# Nanobody mutations against flagellar assembly factor FliW

The target is flagellar assembly factor FliW from Brevibacillus.

Target sequence: MMYQQEKMGKLYIVEGMIGFSNLHEYQLVQENPEMPFLSLQSLEEQGISFWVVDPFLFFKDYEFDLPRSVREALEITEESQVVILSVMTIRGKDQITVNLKSPLVINVENRKATQFILQGDHYNLRQPLLLQKEKPVTK

Starting nanobody sequence: DVQLVESGGGLVQPGGSLRLSCAASESLSRYIPVAWYRQGPGEQRELVAVINYLGLTIYADSVKGRFTISRDNAKNMVYLLMSNLRPEDTAVYYCNRYRGSPWGQGTQVTVSS

This is the structural model for those sequences.
């Protein structure tokens, strides 16, 4: 069978990403299938994109409750399929940080998402991430 | 509680292949990552591979290119295809949901000539 869309699909980010509140329509793209992160690309403004990662793949103790306002805005029920992504920033060679303070929450079925800020001081905006041990072994 | 049951282990020669299966007693939530871990003799349990609902995967460096994690949501199954096995891969293999499922009994993989 021929062509299938390989992209992760469109998202509507209810109040936009932090710092980009006027941009709502995004597309998730897996540009490198060998790597565990995605590109979140604006469909409304060229050049606006974010690297995102599933934080539970790297931070086993990461845990939080979804606020009622988030659950209501995204129409999340107990049967909803929910994905969490965190913005990943590359700051130089081998210097990668993940924003664990402001997760992007996605209702997979209705494709609505929101980025919200966790209360308290438990999680870091710039949590270091080490990927060297996870690189493919050559040969 | 959802129980995860590992199977498919056995004795295999170096260079051989095995496919491990992880069966859930009930429907797995599609948004909770599932991981394979292993524990060799006298070692701590270590992560081998993870797969999430979106199909993102992570592999330990020691198994990249040799092991493949996959999932079949219709059957509530997660698999670990292990190829080109080495004696160092000898361990009890466990699958687990990322968030707090009880550990199963695991499945023994022994790579020996």
């Amino acid at each position: 069978m021929m062509y299938q869309q390989e992209k992760m699909g469109k998202l509507y980010i209810v109040e936009g990403m932090i710092g980009f509140s006027n941009l709502h329509e995004y597309q998730l793209v897996q540009e490198n299938p060998e790597m565990p992160f995605l590109s979140l690309q604006s469909l409304e403004e060229q050049g606006i994109s974010f690297w995102v990662v599933d934080p539970f793949l790297f931070f086993k103790d990461y845990e939080f409750d979804l606020p009622r306002s988030v659950r209501e805005a995204l129409e999340i029920t107990e049967e909803s399929q929910v994905v969490i992504l965190s913005v990943m920033t590359i700051r130089g060679k081998d210097q990668i940080t993940v924003n664990l303070k402001s997760p992007l929450v996605i209702n997979v079925e209705n494709r609505k998402a929101t980025q919200f800020i966790l209360q308290g001081d438990h999680y870091n905006l710039r949590q270091p991430l080490l990927l060297q041990k996870e690189k493919p072994v050559t040969k | 509680d959802v129980q995860l049951v590992e199977s498919g282990g056995g004795l295999v020669q170096p260079g051989g292949s095995l496919r491990l299966s992880c069966a859930a007693s009930e429907s797995l939530s599609r948004y909770i990552p599932v991981a394979w871990y292993r524990q060799g003799p006298g070692e701590q349990r270590e992560l081998v591979a993870v797969i999430n609902y979106l199909g993102l995967t992570i592999y330990a460096d020691s198994v990249k290119g040799r092991f493949t994690i996959s999932r079949d949501n219709a059957k509530n199954m997660v698999y670990l295809l292990m190829s080109n096995l080495r004696p160092e891969d000898t361990a009890v293999y466990y699958c687990n949901r990322y968030r707090g499922s009880p550990w199963g009994q695991g499945t023994q993989v022994t790579v020996s000539s």

All structures and outcomes here come from computed predictions, not from measurements of binding.

## R30->N

The first candidate replaces R30 in the nanobody's CDR1 (numbering runs sequentially along each chain). The starting design has no reliable placement on FliW, so the arginine has no contacts to describe.

The modelled interface improves, and this candidate becomes the incumbent. N30 hydrogen-bonds to the target's S80 backbone and to Q81, and rests against Q81 and V82. A short, neutral amide probably fits this loop more easily than a long, charged side chain.

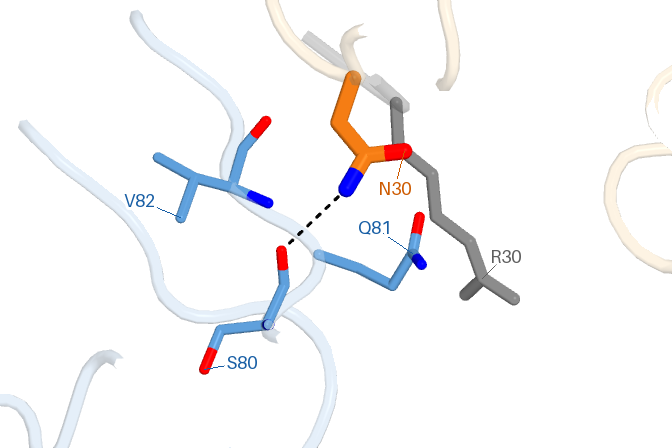
R30->N beside target S80, Q81 and V82, with the old binder laid onto the new pose, the old side chain gray, the new one orange and target residues blue. Throughout, dashed lines are the polar contacts of just the one model drawn; some don't hold up in repeat predictions, and the text doesn't count them.

## P33->D / I58->V / S101->F

Binder P33 in CDR1 lies against target F56 and L57, and binder I58 in CDR2 against target L57 and F58. S101 in CDR3 has no consistent partner.

The candidate ranks far lower, with no dependable docking, and is dropped. A carboxylate facing a hydrophobic helix is a plausible cause, though the three mutations cannot be separated.

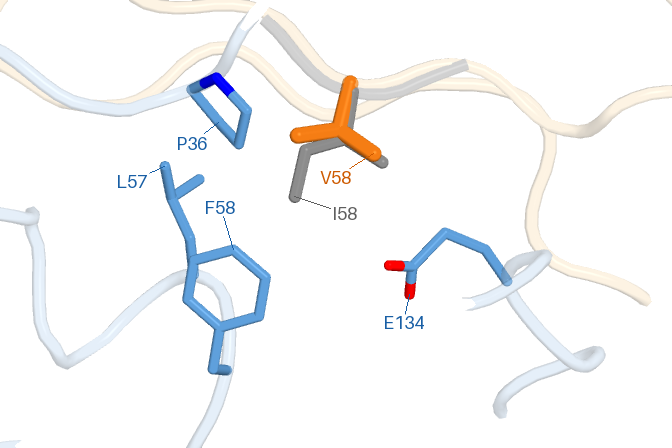
I58->V overlaid on the earlier pose, near target P36, L57 and F58.

## Y31->L

Y31 in CDR1 contacts target F56, V82 and I84, and its backbone hydrogen-bonds to that of V82. Leucine offers a smaller hydrophobic group with no ring.

The predicted effect is strongly negative, and the incumbent keeps Y31. The nanobody loses its defined position, perhaps because leucine's shape fills the space among these residues poorly.

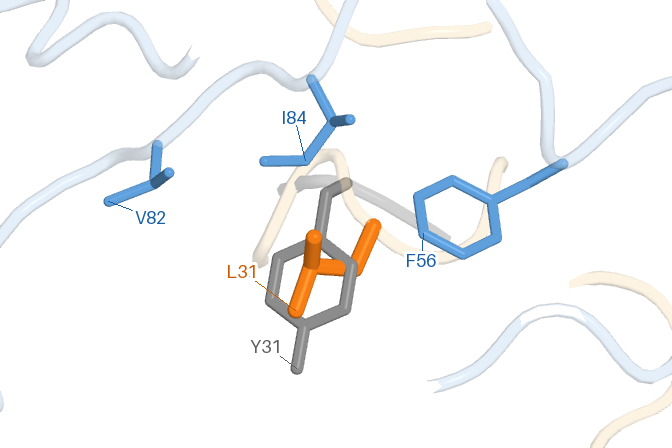
Y31->L with target F56, V82 and I84.

## Y31->D / P33->E

Two acids enter CDR1, where Y31 touches target F56, V82 and I84, and P33 touches target F56 and L57.

The modelled interface deteriorates sharply, leaving no credible complex, and neither mutation is kept. Burying charge against nonpolar side chains is costly and probably contributes, at either position or both.

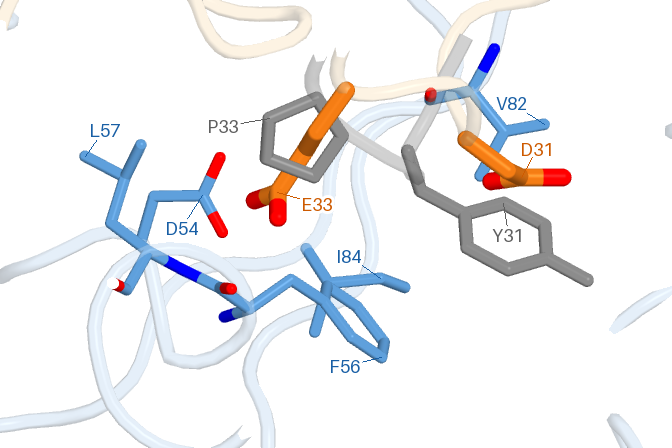
Y31->D / P33->E overlaid on the earlier pose, with target D54, F56, L57, V82 and I84.

## L56->M / Y98->S

L56 in CDR2 sits against target P36 and L38, while Y98 in CDR3 leans on target L57 and K60.

The pair is predicted to strengthen binding and joins N30 in the incumbent. The nanobody shifts, with M56 reaching target F37, L38, V53, D54 and L85, and S98 only grazing target F56. Flexible methionine may settle better into this largely hydrophobic patch, or removing the tyrosine may permit the shift. Neither mutation can take sole credit.

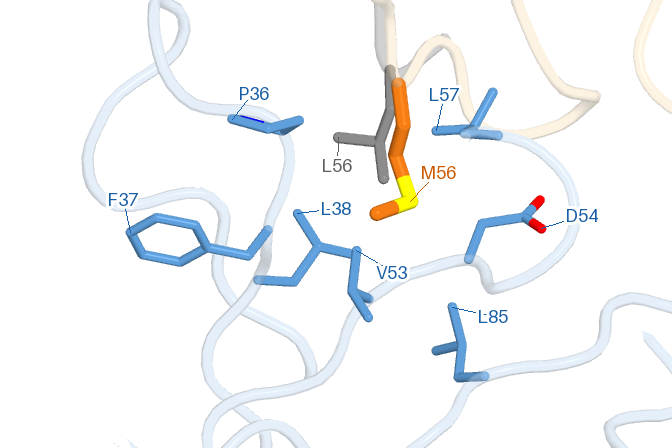
L56->M among target P36, F37, L38, V53, D54 and L85.

## N52->Y

N52 in CDR2 lies against target D54 and hydrogen-bonds to it. The candidate puts tyrosine in its place.

It ranks far below the incumbent, so N52 stays. No reliable binding geometry remains. Tyrosine can also donate a hydrogen bond, but its hydroxyl probably extends too far, and its ring may crowd the site.

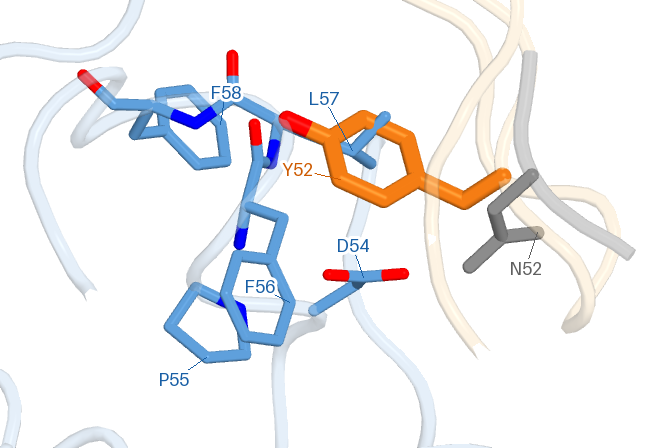
N52->Y overlaid on the earlier pose, beside target D54, P55, F56 and L57.

## P33->W

Binder P33, still against target F56 and L57, changes to tryptophan.

This is predicted to weaken binding greatly, and the proline is retained. The candidate has no convincing placement. Hydrophobicity alone seems insufficient here: the site may need proline's compactness, its restraint on the CDR1 backbone, or both.

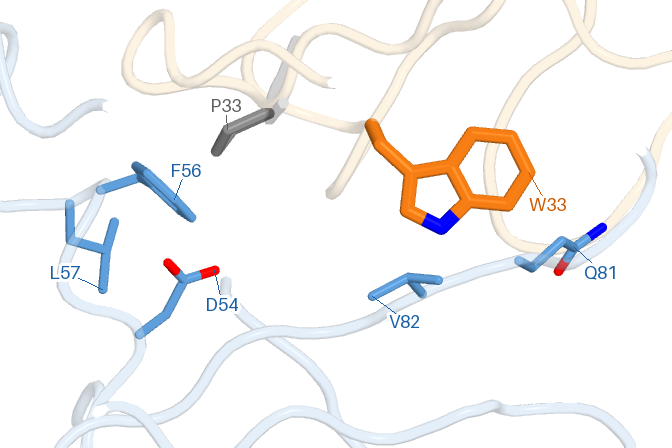
P33->W near target D54, F56, L57 and V82.

## N30->R / M56->L

Two binder positions return to their starting residues. N30 hydrogen-bonds to the target's S80 backbone and touches Q81 and V82, while M56 contacts target F37, L38, V53, D54 and L85.

The predicted effect is heavily negative, and the incumbent stands. The candidate, which amounts to the starting design with Y98->S, fails to dock reliably. S98 alone therefore does not sustain the modelled interface, which needs N30, M56 or both.

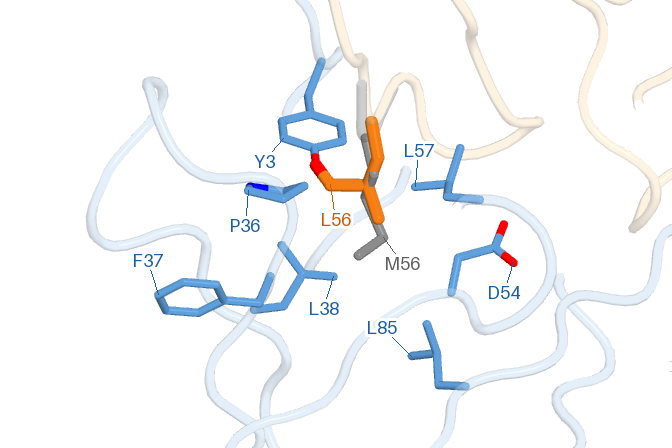
M56->L with target P36, F37, L38, D54 and L85.

## Y31->I

Isoleucine replaces binder Y31, which rests on target F56, V82 and I84.

The ranking is essentially unchanged, and Y31 remains. I31 touches target F56 and V82 but not I84, and binder N30 loses its hydrogen bond and packing along target S80 to V82. A ring is apparently not essential. The contacts do not explain why isoleucine is tolerated when leucine is not, and the two are tested in different incumbents.

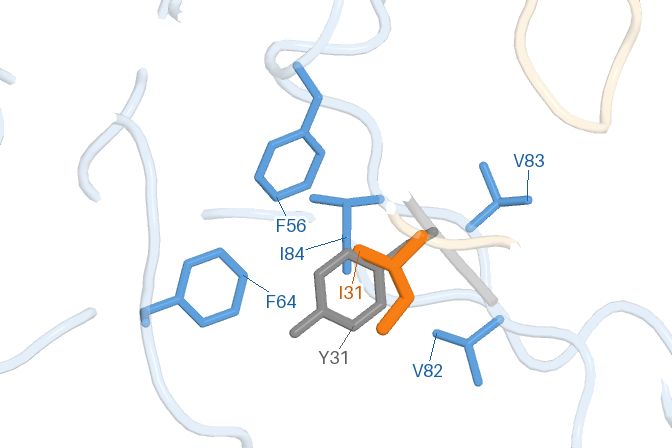
Y31->I with target F56, F64, V82 and I84.

## Y31->F / I51->W

Binder Y31, against target F56, V82 and I84, loses its hydroxyl. I51 in CDR2, which only brushes target L57, becomes tryptophan.

The candidate ranks much lower and is discarded, having no trustworthy pose. Position 51 usually points into a nanobody's own fold, so tryptophan may distort CDR2, but a cost from F31 cannot be excluded.

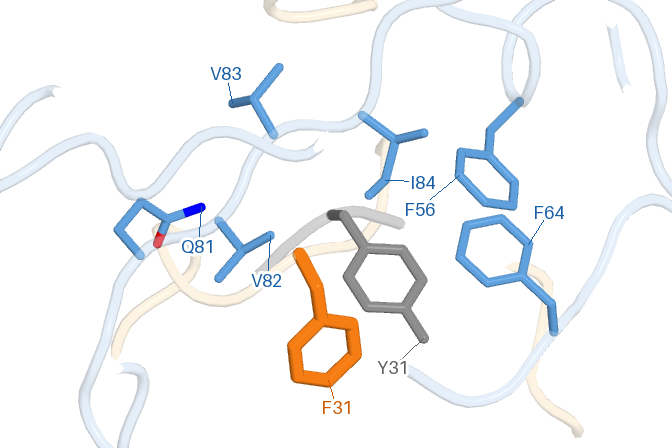
Y31->F overlaid on the earlier pose, near target F56, F64, V82 and I84.

## R99->K

R99 in CDR3 forms a salt bridge with target E63 and a hydrogen bond to the backbone of target Y62. Lysine preserves the positive charge.

The predicted effect is about neutral, and the incumbent is unchanged. K99 loses both interactions and makes only glancing contact with target K60 and D61. Arginine's polar bonds may contribute little net benefit, as is common where water competes for them.

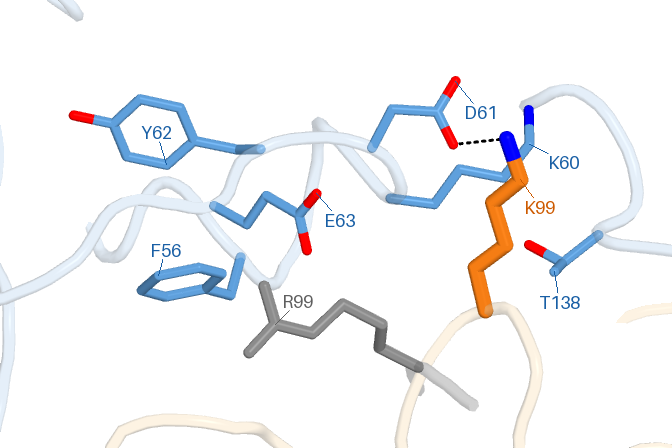
R99->K beside target K60, D61, Y62 and E63.

## Y53->I / L54->I / R99->K

In CDR2, Y53 touches target Q81, V83 and V108, and L54 touches target V83. Binder R99 has its bonds to target Y62 and E63.

The modelled interface improves, and all three mutations are carried forward. I53 contacts only target Q81, I54 stays on target V83, and K99 skims target K60 through E63. Binder N30 also loses its contacts with target S80 to V82. These losses do not explain a gain. Since R99->K alone is neutral, the CDR2 pair is the likelier source, possibly through the effect of beta-branched residues on loop shape.

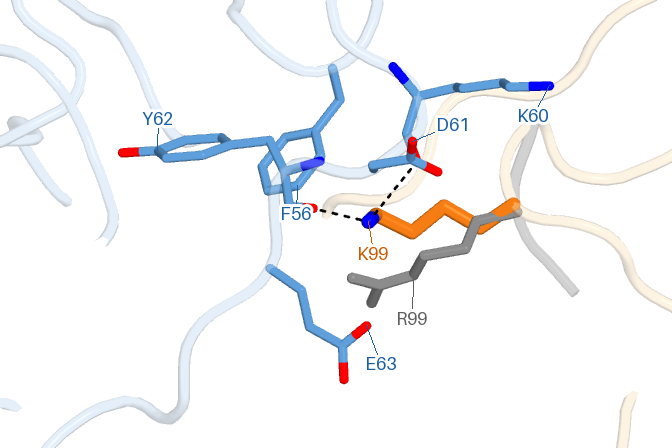
R99->K with target F56, K60, D61, Y62 and E63.

## Y31->W

Binder Y31, still on target F56, V82 and I84, is exchanged for the larger tryptophan.

The candidate ranks higher and becomes the incumbent. W31 keeps those partners and also reaches target L66. The indole probably fills this hydrophobic pocket more completely. Given the differing results for leucine and isoleucine, shape and context seem to matter along with size.

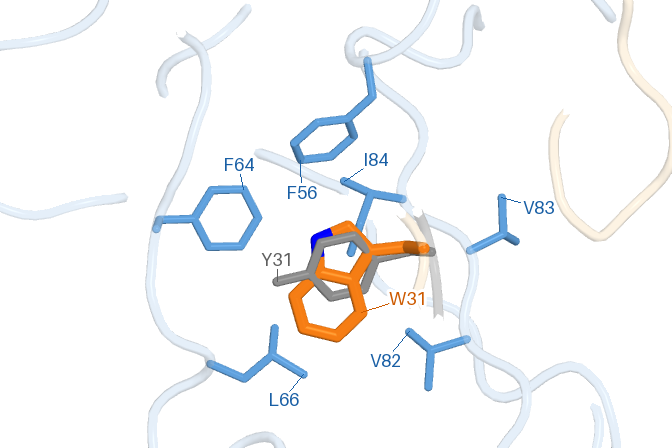
Y31->W among target F56, F64, L66, V82 and I84.

## I54->L

Binder I54, now touching target V83 and V108, reverts to leucine.

The reversion is predicted to weaken binding, so I54 is kept. L54 has the same partners, and contacts alone cannot account for the difference. Because the two residues are isomers, the position of the branch may matter for close fit or for CDR2 conformation.

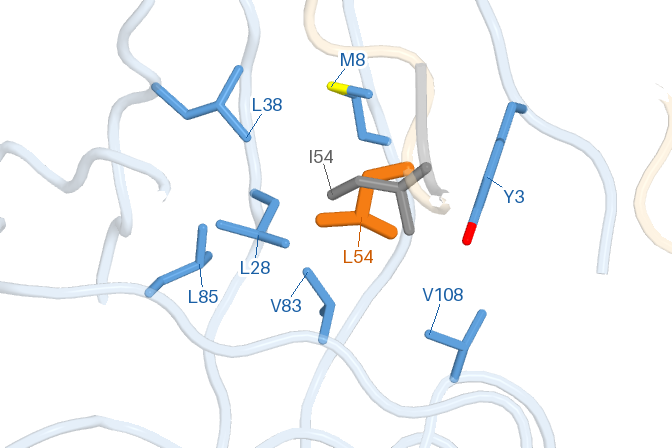
I54->L near target M8, V83, L85 and V108.

## W31->F / I54->V

Two binder side chains shrink: W31, which contacts target F56, L66, V82 and I84, and I54, which contacts target V83 and V108.

The modelled interface deteriorates markedly, and the incumbent holds. F31 and V54 keep all those partners, and V54 adds target M8, so lost contacts are not the explanation. Smaller side chains may meet the same residues less snugly, though each mutation's share is unknown.

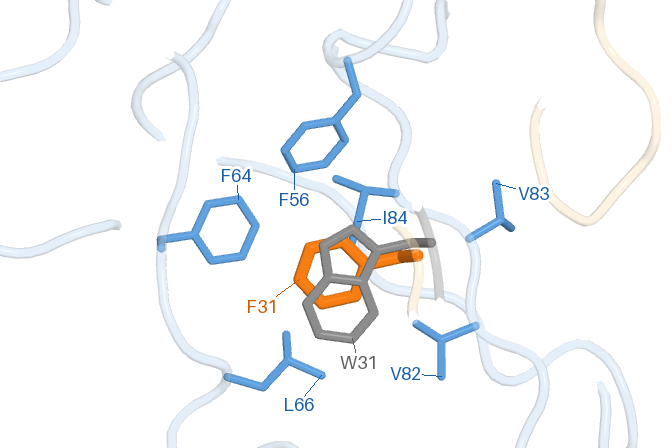
W31->F with target F56, L66, V82 and I84.

## P33->Q / N52->R / S98->D

This candidate alters all three CDRs. P33 rests on target F56 and L57, N52 hydrogen-bonds to target D54, and S98 lightly touches target K60.

The predicted effect is severely negative, and none of the mutations is adopted. Although arginine could in principle pair with target D54, and aspartate with target K60, no well-defined complex emerges. Losing the compact P33 and N52 is a likely cause, consistent with the other substitutions at those positions.

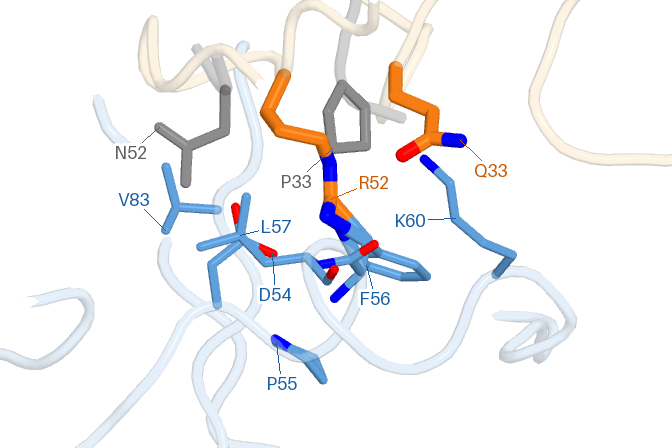
N52->R / P33->Q near target D54, F56, L57 and K60.

## R30->N / Y31->W / Y53->I / L54->I / L56->M / Y98->S / R99->K

The best design overall is the incumbent established by Y31->W, carrying these seven mutations. It ranks far above the start, and its interface is predicted with confidence.

Final nanobody sequence: DVQLVESGGGLVQPGGSLRLSCAASESLSNWIPVAWYRQGPGEQRELVAVINIIGMTIYADSVKGRFTISRDNAKNMVYLLMSNLRPEDTAVYYCNRSKGSPWGQGTQVTVSS

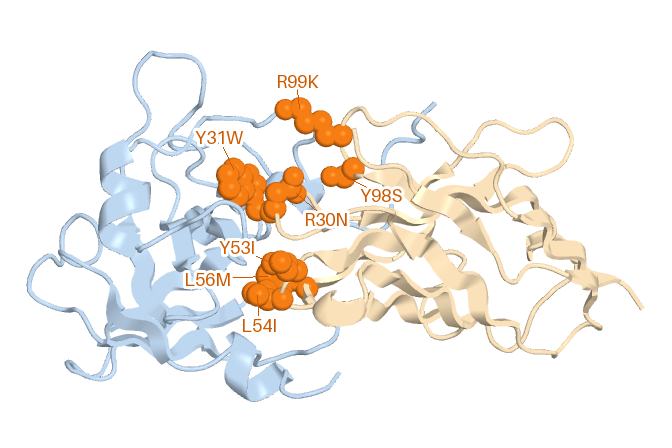
The whole final complex, with FliW pale blue, the nanobody pale orange and side chains that differ from the start as orange spheres.

## What FliW wants from a binder

The predictions favor a mainly hydrophobic interface built from CDR1 and CDR2. Binder position 31 does best with tryptophan, spanning target F56, L66, V82 and I84. Position 54 prefers isoleucine to leucine against target V83 and V108. Methionine at binder position 56 covers target L38, V53, D54 and L85, and isoleucine at 53 meets target Q81, though neither is tested alone.

Around the target's F56 to F58 helix, the favored design places compact nonpolar residues: binder I32, P33, V50 and I58. Beside them, the small amide of binder N52 hydrogen-bonds to target D54. Every candidate that replaces P33 or N52 ranks far lower.

Asparagine is favored over arginine at binder position 30, even though its early contacts do not persist. CDR3 appears less important, with serine accepted at 98 and either arginine or lysine at 99. Framework Q44 and D61 touch target K139 and K133 respectively, but their value is untested.

The predictions argue against bulk at binder positions 33 and 52 and, less directly, against acids at 31 and 33, tryptophan at 51, and shrinking 31 and 54 together. They favor closely matched nonpolar shape, and side chains that touch the same target residues can still rank very differently.